# What does an arginine-rich face ask of an antibody?

The target is sucrose-6-phosphate hydrolase from Hydrogenibacillus schlegelii, an enzyme that splits phosphorylated sucrose. The sequence here may be one domain of it.

Target sequence: MAVTRGDRLEIDLTFDVARSTAHRFGIDVRASSNRRERTRLLYDRRARRFRFDRSRSGIVGGVREVSLSAERLRLHLFIDRSSVELFVNDGERSFTARVYPDPGSDGVLIFAEGGAVVVESMRVWRLKNIWAGMLH

The binder is an antibody Fv, and this is the first template.

Starting design, heavy chain then light chain: VH: EVQLQQSGAELVRPGALVKLSCKASGFTITDYAVHWVKQRPEQGLELIGWIDLAEDEIIYDPKFQDKASITADTSSNTAYLQLSSLTSEDTAVYYCARAYKGIAGYWGQGTTLTVSS VL: DIKMTQSPSSMSASLGESVTITCKASRDDDIYVSWYQQKPWKSPKTLIYYDDSLADGVPSRFSGSGSGQDYSLTISSLESDDTATYYCLQVYLNSQTFGSGTKLELK

Co-folded model of the target and the binder:
């Protein structure tokens, strides 16, 4: 499900895992229009694992995966063109990584596999480039 | 433009250790991952692993976890592959490659390693 | 455990024909496939990434397709310069597994 577009965003997204039926779900950011390129944040409920998946995030790839059991999953993201910073469940897990998507890859999509996902809340803010303003 | 210059051919004895080098030009190894790939004579390709200095990350294929050590020196813009406890199974051409779309993309010329008793 | 089944192991074709090389992935989730060309005594060259995206400088007569477990590389309008071995690569998370290769010879 397409939600918005942007390459400089703050996103605060909470899933109700307990009430969701999907086996795997999450959010793609920096997605291309054909969805081949994306940075994927995925919870695998059956495996009880969370992935920060950059395998399709442009020039440099890589996947980080951690064990995580949760009845509620909060993803707090800061996206700034070539970076993604993520805090999971108020900082229980954190990730910061460089991404190298094509500039036009600015899609934001929620996905679910094998069922439905319940979104408890989602807020999105567009961020200004404060460093450019500070260098005047 | 993008070039990876690998060290010359090596002839070594079983049980020895060897360190292969891959000097990059046209990019800095702090900005792109460098992959290492093995190709045995008249056989296919096998990923060894990669180093991503920007993410402070080194990944090994499980088959090479106890065989290979990947390092880099940013001052010389050079990546290294160290192979230990050499056997005849290690006789191969070894390639380094700069990442491109998450995979080995811009390849060096290869280094031939021969392990001979 | 990631495995790629590549076929055929070798093939012959005539100039101007089209050929298709196939790879079957061992998994149908969270993978993508890339394709490489390697000429004798040369380093591999990237042809296709992200299943069907053409790498920079690669002629459009090369095309990738596939989904789930079934992937293919099609080479149309074969030229003599296409004589090479072709490899698929399955990328699953941090694992990257090459197929066994397909040798293509022009008649």
């Amino acid at each position: 499900m397409a939600v918005t577009r942007g390459d400089r965003l703050e996103i605060d997204l909470t899933f109700d895992v307990a009430r969701s039926t999907a086996h795997r779900f999450g959010i793609d950011v920096r997605a291309s229009s054909n969805r081949r390129e994306r940075t994927r944040l995925l919870y695998d409920r059956r495996a009880r694992r969370f992935r920060f998946d950059r395998s399709r995030s442009g020039i440099v790839g890589g996947v980080r995966e951690v064990s995580l059991s949760a009845e509620r999953l909060r993803l707090h993201l800061f996206i700034d063109r070539s970076s993604v910073e993520l805090f999971v469940n108020d900082g229980e897990r954190s990730f910061t990584a460089r991404v190298y998507p094509d500039p036009g890859s600015d899609g934001v999509l929620i996905f679910a596999e094998g069922g439905a996902v319940v979104v408890e809340s989602m807020r999105v803010w567009r961020l200004k480039n404060i460093w450019a303003g500070m260098l005047h | 433009e993008v070039q990876l210059q690998q060290s010359g051919a090596e002839l070594v004895r079983p049980g020895a250790l060897v360190k292969l080098s891959c000097k990059a030009s046209g990019f800095t190894i702090t900005d792109y991952a460098v992959h290492w790939v093995k190709q045995r004579p008249e056989q296919g390709l096998e990923l060894i692993g990669w180093i991503d200095l920007a993410e402070d990350e080194i990944i090994y294929d499980p088959k090479f976890q106890d065989k290979a050590s990947i390092t880099a020196d940013t001052s010389s813009n050079t990546a290294y592959l160290q192979l230990s406890s050499l056997t005849s199974e290690d006789t191969a051409v070894y390639y380094c490659a700069r990442a491109y779309k998450g995979i080995a993309g811009y390849w060096g010329q290869g280094t031939t390693l021969t392990v001979s008793s | 455990d990631i495995k790629m089944t590549q076929s055929p192991s070798s093939m012959s074709a005539s100039l101007g024909e089209s050929v298709t090389i196939t790879c079957k992935a061992s998994r149908d989730d969270d993978i993508y496939v890339s394709w490489y060309q390697q000429k004798p005594w040369k380093s591999p060259k990237t042809l296709i990434y992200y299943d069907d995206s053409l790498a920079d400088g690669v002629p459009s007569r090369f095309s990738g397709s596939g989904s789930g477990q079934d992937y293919s590389l099609t080479i149309s309008s074969l030229e003599s310069d296409d004589t090479a071995t072709y490899y698929c690569l399955q990328v699953y998370l941090n694992s990257q597994t090459f197929g066994s290769g397909t040798k293509l010879e022009l008649k």

Residues are numbered sequentially along each chain. The target's site is crowded with arginines: R24, R51, R64 and R98 on strands, R36, R54 and R56 in loops. Among them lie the acids E37 and D102 and a greasy patch of I59, V60 and V63. The starting heavy chain faces R54, R64 and R98 with acids, while its K101 pairs with target E37 and D102. The light chain brings more acids, and its Y50 lies across target R36, E37 and R56.

Structures and effects alike are computed, not measured: every effect reported here rests on how a structure prediction model scores the interface.

## Heavy-chain D to G at position 56, light-chain Y to M at position 32

Problem: Heavy-chain D56, in CDR-H2, has no steady contact with the target. Light-chain Y32, in CDR-L1, rests on target S55 and R56 and hydrogen-bonds to the backbone of S55. What happens when they become glycine and methionine together?

Solution: The pair is expected to enhance affinity, and it becomes the new template. M32 still covers R56 but gives up the hydrogen bond, while light-chain Y50 gains one to target E37. Flexible, nonpolar methionine probably suits the flat part of an arginine side chain, though the two edits cannot be separated.

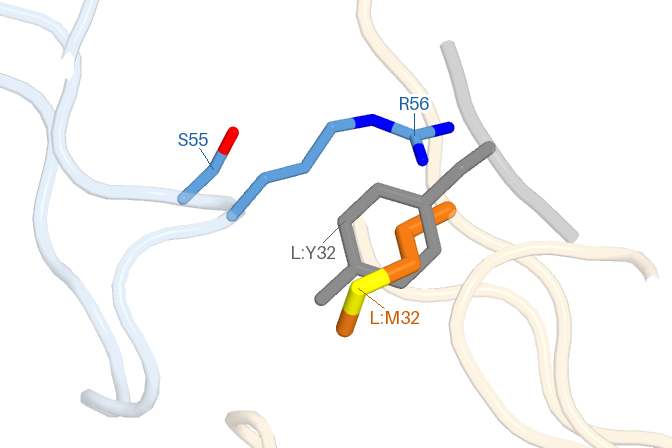
Light-chain Y to M at position 32, old side chain gray and new one orange, with target S55 and R56 in blue. Throughout, dashed lines are the polar contacts of just the one model drawn; the text follows the consensus of the predictions, so the two can differ.

## Heavy-chain D to E at position 52

Problem: In the template, heavy-chain D52 of CDR-H2 only grazes target V60. Glutamate carries the same charge on a longer side chain. Does the extra length matter?

Solution: Yes, the edit is expected to enhance affinity, and the template now carries E52. The new side chain forms a salt bridge with target R54 and lies against V60, while neighboring E55 lets go of R54. The likely reason is reach: the longer acid gets to an arginine that the shorter one misses.

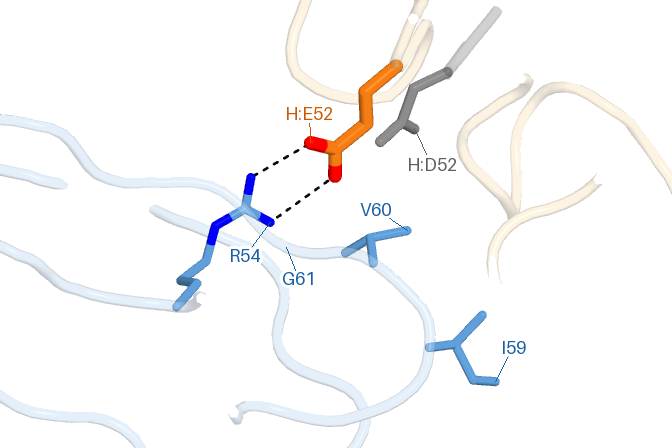
Heavy-chain D to E at position 52, with target R54, I59, V60 and G61.

## Heavy-chain Y to G at position 100

Problem: Heavy-chain Y100, in CDR-H3, meets target I59 through a hydrogen bond between the two backbones. If the side chain is removed, is anything lost?

Solution: Almost nothing, it seems: affinity is expected to hold steady, and the template is unchanged. G100 makes its backbone bond to V60 instead, and contacts nearby shift in both directions. Since the recorded contact is made by backbone, the tyrosine ring is probably not essential here.

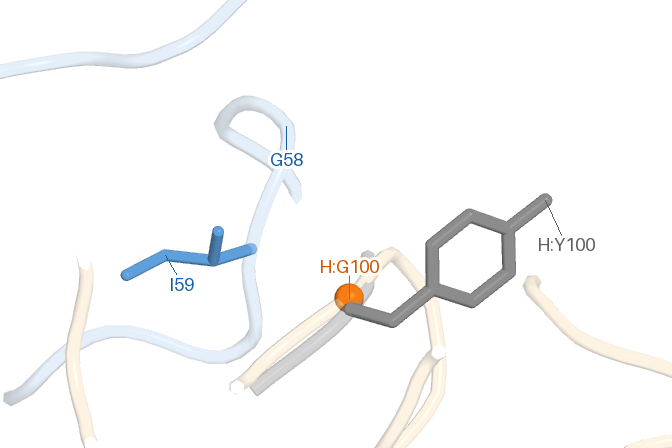
Heavy-chain Y to G at position 100, with target G58 and I59.

## Light-chain Y to S at position 50

Problem: Light-chain Y50, in CDR-L2, covers target R36, E37 and R56, and hydrogen-bonds to E37 and to the backbone of G58. Can small, polar serine stand in for it?

Solution: This edit is expected to reduce affinity sharply, so the template keeps Y50. S50 retains only a hydrogen bond from its own backbone to R36, and heavy-chain K101 loses its salt bridge with target E37. Serine is probably too small to replace the broad aromatic surface.

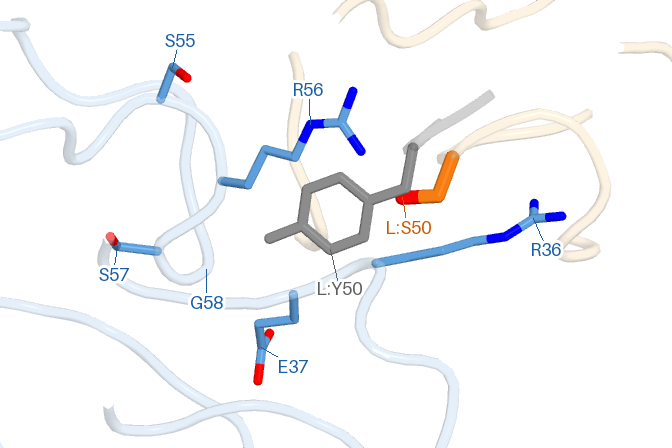
Light-chain Y to S at position 50, with target R36, E37, S55, R56, S57 and G58.

## Heavy-chain Y to F at position 100, light-chain M to S at position 32

Problem: Heavy-chain Y100 holds target I59 by backbone, and light-chain M32 lies against target R56. This step removes a hydroxyl from the first and shrinks the second. How does the pair fare?

Solution: Together the edits are expected to reduce affinity, and the template stays as it was. F100 and S32 each keep only slight contact, with I59 and R56 respectively. Serine's smaller, more polar side chain may cover the arginine less well, but the pair leaves the blame unassigned.

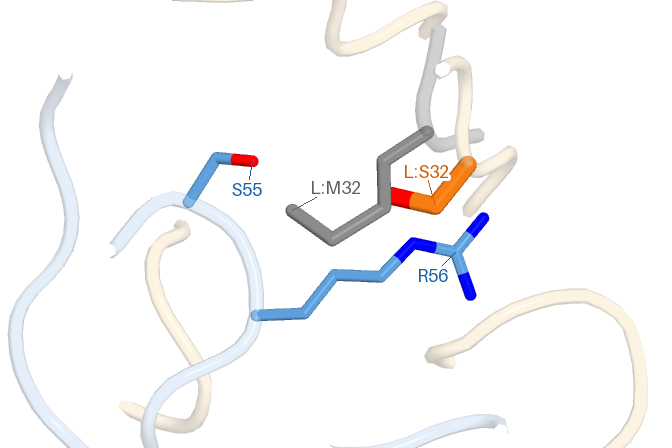
Light-chain M to S at position 32, with target S55 and R56.

## Light-chain D to A at position 30, light-chain N to D at position 94

Problem: Light-chain D30, in CDR-L1, forms salt bridges with target R24 and R51. N94, in CDR-L3, lies against V63 and hydrogen-bonds to its backbone. One edit deletes a charge and the other adds one. Do they balance?

Solution: They do not. A large drop in affinity is expected, and the template is retained. The model no longer places this complex with confidence, so no new contacts can be read. Losing the acid that faces two arginines plausibly hurts, but the share due to each edit is unknown.

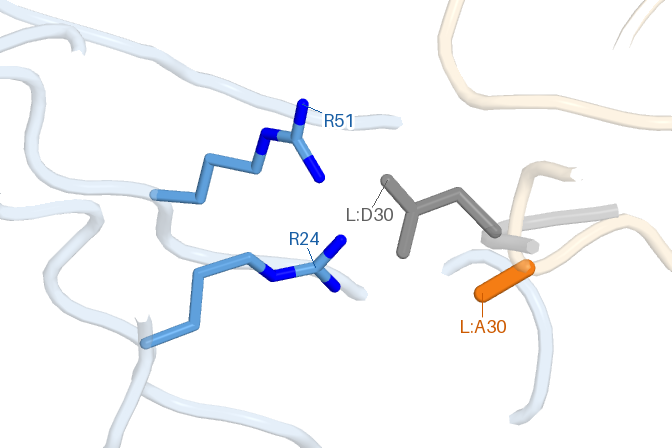
Light-chain D to A at position 30, laid onto the earlier design's pose, with target R24 and R51.

## Heavy-chain D to Q at position 31, light-chain Y to M at position 50

Problem: Heavy-chain D31, in CDR-H1, forms a salt bridge with target R98, and light-chain Y50 covers R36, E37 and R56. Can a neutral amide and a flexible methionine take over?

Solution: The double edit is expected to reduce affinity greatly, and the template does not change. Q31 just brushes target Y100, and M50 touches only E37. Heavy-chain K101 also loses its salt bridge with E37. A lost charge pair and a lost aromatic surface both fit the result, and neither is isolated.

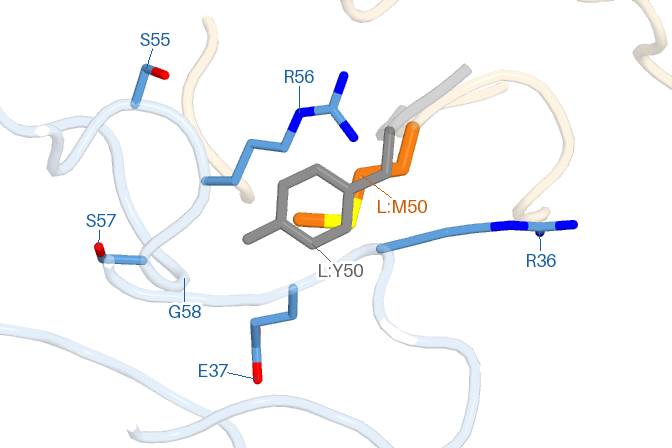
Light-chain Y to M at position 50, with target R36, E37, S55, R56, S57 and G58.

## Heavy-chain E to D at position 55

Problem: Heavy-chain E55, in CDR-H2, forms a salt bridge with target R64, lies against A97 and hydrogen-bonds to the backbone of R98. What if the acid is kept but shortened?

Solution: No real change in affinity is expected, and the template keeps E55. D55 loses the contacts with A97 and R98 but bridges both R54 and R64. Keeping the negative charge among arginines probably offsets what the shorter side chain gives up.

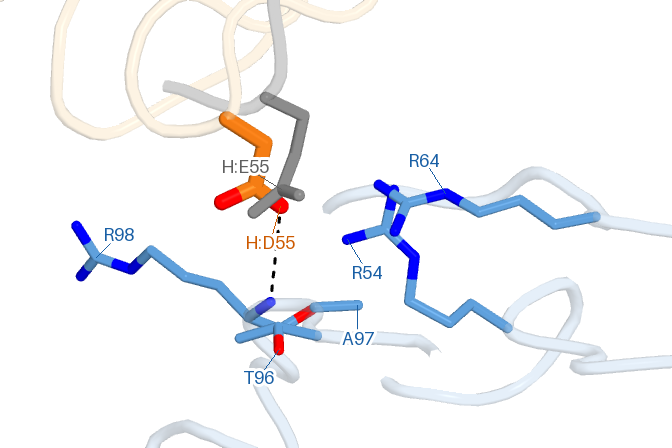
Heavy-chain E to D at position 55, with target R54, R64, T96, A97 and R98.

## Light-chain N to F at position 94

Problem: Light-chain N94 lies against target V63 and hydrogen-bonds to its backbone. Would a large greasy ring do better beside valine?

Solution: On the contrary, the edit is expected to reduce affinity by a wide margin, so N94 remains in the template. The predicted placement is too uncertain for contacts to be read. Phenylalanine is bulkier than asparagine and cannot hydrogen-bond through its side chain, and either difference may be responsible.

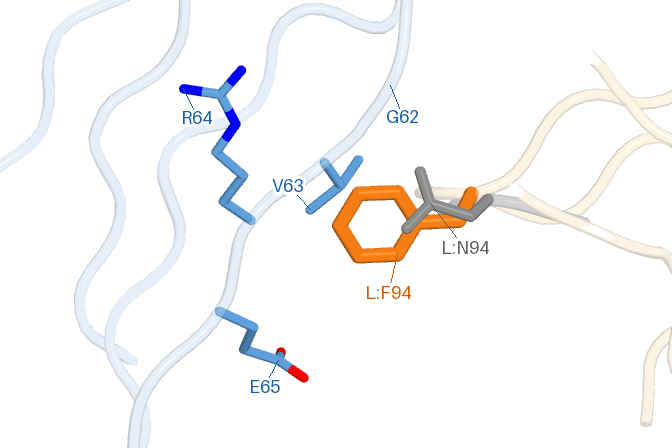
Light-chain N to F at position 94, laid onto the earlier design's pose, with target G62, V63, R64 and E65.

## Heavy-chain G to S at position 102, light-chain M to G at position 32

Problem: Heavy-chain G102, in CDR-H3, forms backbone-to-backbone hydrogen bonds with target G58 and I59, and light-chain M32 covers R56. The step gives one position a side chain and takes the other's away. Is that a fair trade?

Solution: Apparently not: the pair is expected to reduce affinity, and the template stands. S102 gains a hydrogen bond to the backbone of S55 but loses the one with G58, and G32 hardly meets R56. Glycine has no side chain to cover the arginine, which may contribute, though the edits are not separated.

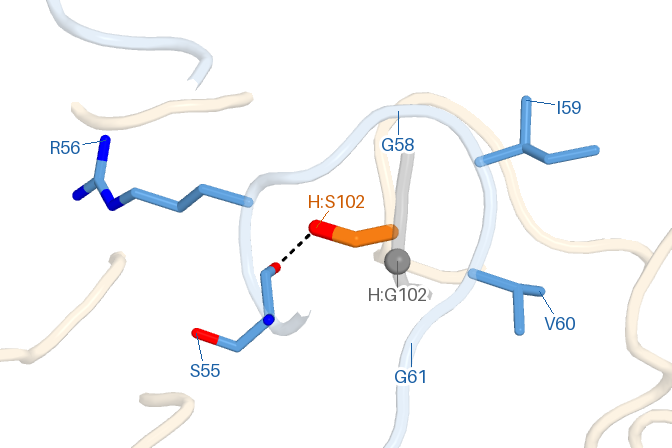
Heavy-chain G to S at position 102, with target S55, R56, G58, I59, V60 and G61.

## Light-chain Y to G at position 92

Problem: Light-chain Y92, in CDR-L3, makes only slight contact with target R51. Is it dispensable?

Solution: Far from it. The edit is expected to reduce affinity severely, and Y92 stays in the template. G92 only skims V63, while light-chain D30 swaps its salt bridge from R24 to R38 and ends up near the like-charged target D53. The direct contacts at position 92 don't explain so large a loss; the big ring may matter by supporting its neighbors.

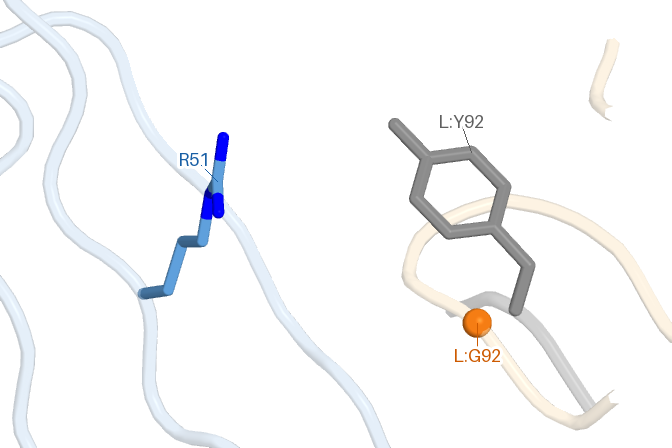
Light-chain Y to G at position 92, with target R51.

## Heavy-chain E to T at position 55, light-chain Y to N at position 50

Problem: Heavy-chain E55 bridges target R64, and light-chain Y50 covers R36, E37 and R56. Can two smaller, uncharged polar residues serve instead?

Solution: They are expected to reduce affinity, and the template is kept. T55 has only a faint contact with R98, and N50 holds R36 through its own backbone. Light-chain D51 also loses its salt bridge with R56. Missing charge and missing aromatic surface are both plausible causes.

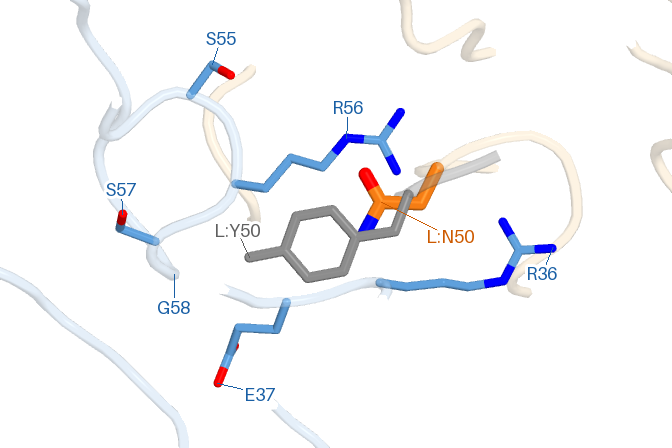
Light-chain Y to N at position 50, with target R36, E37, S55, R56, S57 and G58.

## Heavy-chain G to H at position 102

Problem: Heavy-chain G102 hydrogen-bonds, backbone to backbone, with target G58 and I59. Does histidine fit in the same place?

Solution: Poorly, by the model's account: the edit is expected to reduce affinity, and G102 remains in the template. H102 has no steady contact with the target, and heavy-chain Y100 loses its backbone bond to I59. The added bulk is probably what this close backbone pairing cannot accommodate.

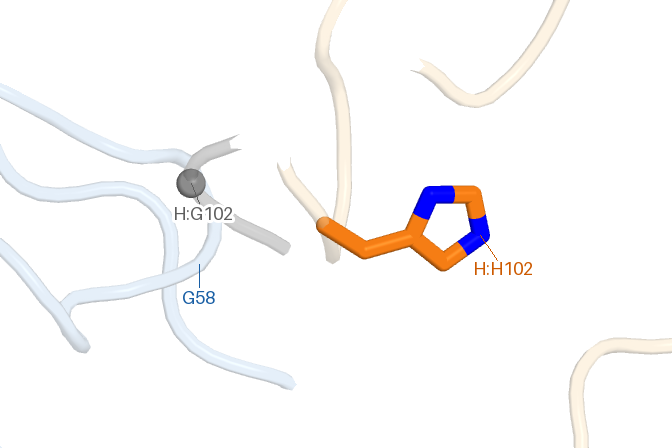
Heavy-chain G to H at position 102, the old binder laid onto the new pose, with target G58.

## Heavy-chain Y to N at position 32

Problem: Heavy-chain Y32, in CDR-H1, lies against target I59. Asparagine is smaller and more polar. Does the greasy patch miss the ring?

Solution: It does not seem to. The edit is expected to enhance affinity, and N32 enters the template. N32 touches I59 and V60 only lightly, while heavy-chain E52 gains a hydrogen bond to target Y100 and E55 settles against R98. These contacts do not clearly explain the gain, since the same E52 bond appears in steps that bring none.

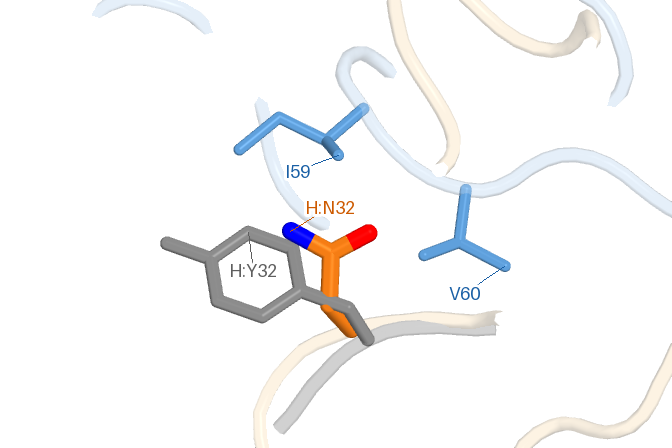
Heavy-chain Y to N at position 32, with target I59 and V60.

## Heavy-chain T to Y at position 30, light-chain L to I at position 93

Problem: Heavy-chain T30, in CDR-H1, has no steady target contact, and light-chain L93, in CDR-L3, rests on target R51 and V63. Do a large ring and a reshaped greasy side chain add anything?

Solution: Affinity is expected to stay level, and the template is not replaced. Y30 finds no steady contact either, and I93 rests on the same two residues. Leucine and isoleucine are alike in size and polarity, which probably explains why little changes there.

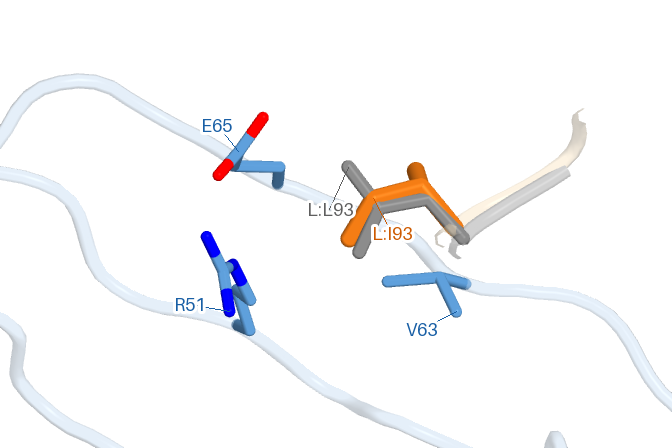
Light-chain L to I at position 93, with target R51, V63 and E65.

## Heavy-chain R to K at position 98

Problem: Heavy-chain R98, in CDR-H3, makes no steady contact with the target. Does it matter which positive residue sits there?

Solution: Hardly: the edit is expected to leave affinity about where it was, and the template keeps R98. K98 only grazes I59, and heavy-chain K101 moves its backbone bond from I59 to G58. The charge is unchanged, which fits the flat result.

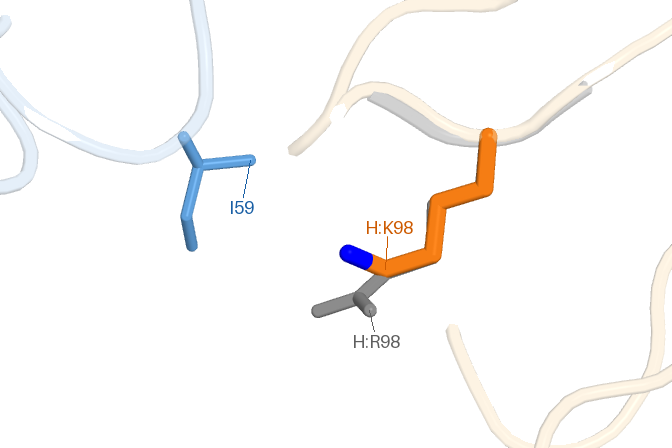
Heavy-chain R to K at position 98, with target I59.

## The best design

The final template carries four edits: heavy-chain Y to N at position 32, D to E at 52 and D to G at 56, and light-chain Y to M at 32. Its predicted affinity is far better than that of the starting design.

Final design, heavy chain then light chain: VH: EVQLQQSGAELVRPGALVKLSCKASGFTITDNAVHWVKQRPEQGLELIGWIELAEGEIIYDPKFQDKASITADTSSNTAYLQLSSLTSEDTAVYYCARAYKGIAGYWGQGTTLTVSS VL: DIKMTQSPSSMSASLGESVTITCKASRDDDIMVSWYQQKPWKSPKTLIYYDDSLADGVPSRFSGSGSGQDYSLTISSLESDDTATYYCLQVYLNSQTFGSGTKLELK

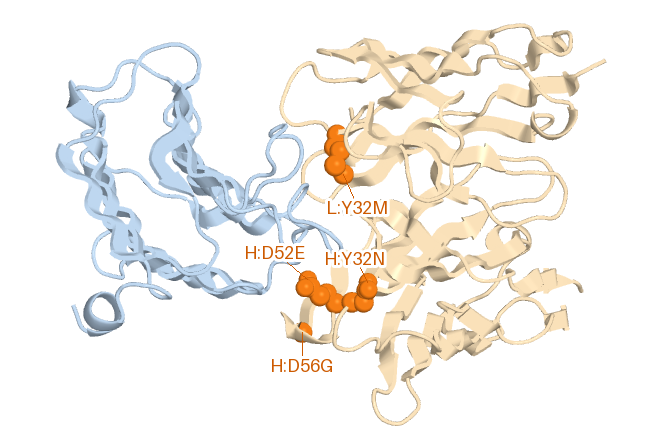
The whole final complex, target pale blue and binder pale orange, with side chains that differ from the start as orange spheres.

## What this target wants from a binder

The predictions favor acids facing the arginines. At heavy-chain position 52, glutamate does better than aspartate; at 55 either acid serves, while threonine falls short in a paired step. Heavy-chain D31 and light-chain D30 look valuable too, but were changed only alongside other edits.

The clearest demand is tyrosine at light-chain position 50: serine alone is costly, and methionine and asparagine do no better in pairs. Light-chain Y92 also looks essential despite its slight contact, and N94 should not become phenylalanine. At light-chain position 32 methionine is favored over serine or glycine, always with a second edit in play.

In CDR-H3, the predictions favor glycine at 102, where histidine hurts, and they tolerate glycine at 100. Heavy-chain position 32 prefers asparagine to tyrosine. What to avoid, then, is losing the acids, shrinking Y50 or crowding G102.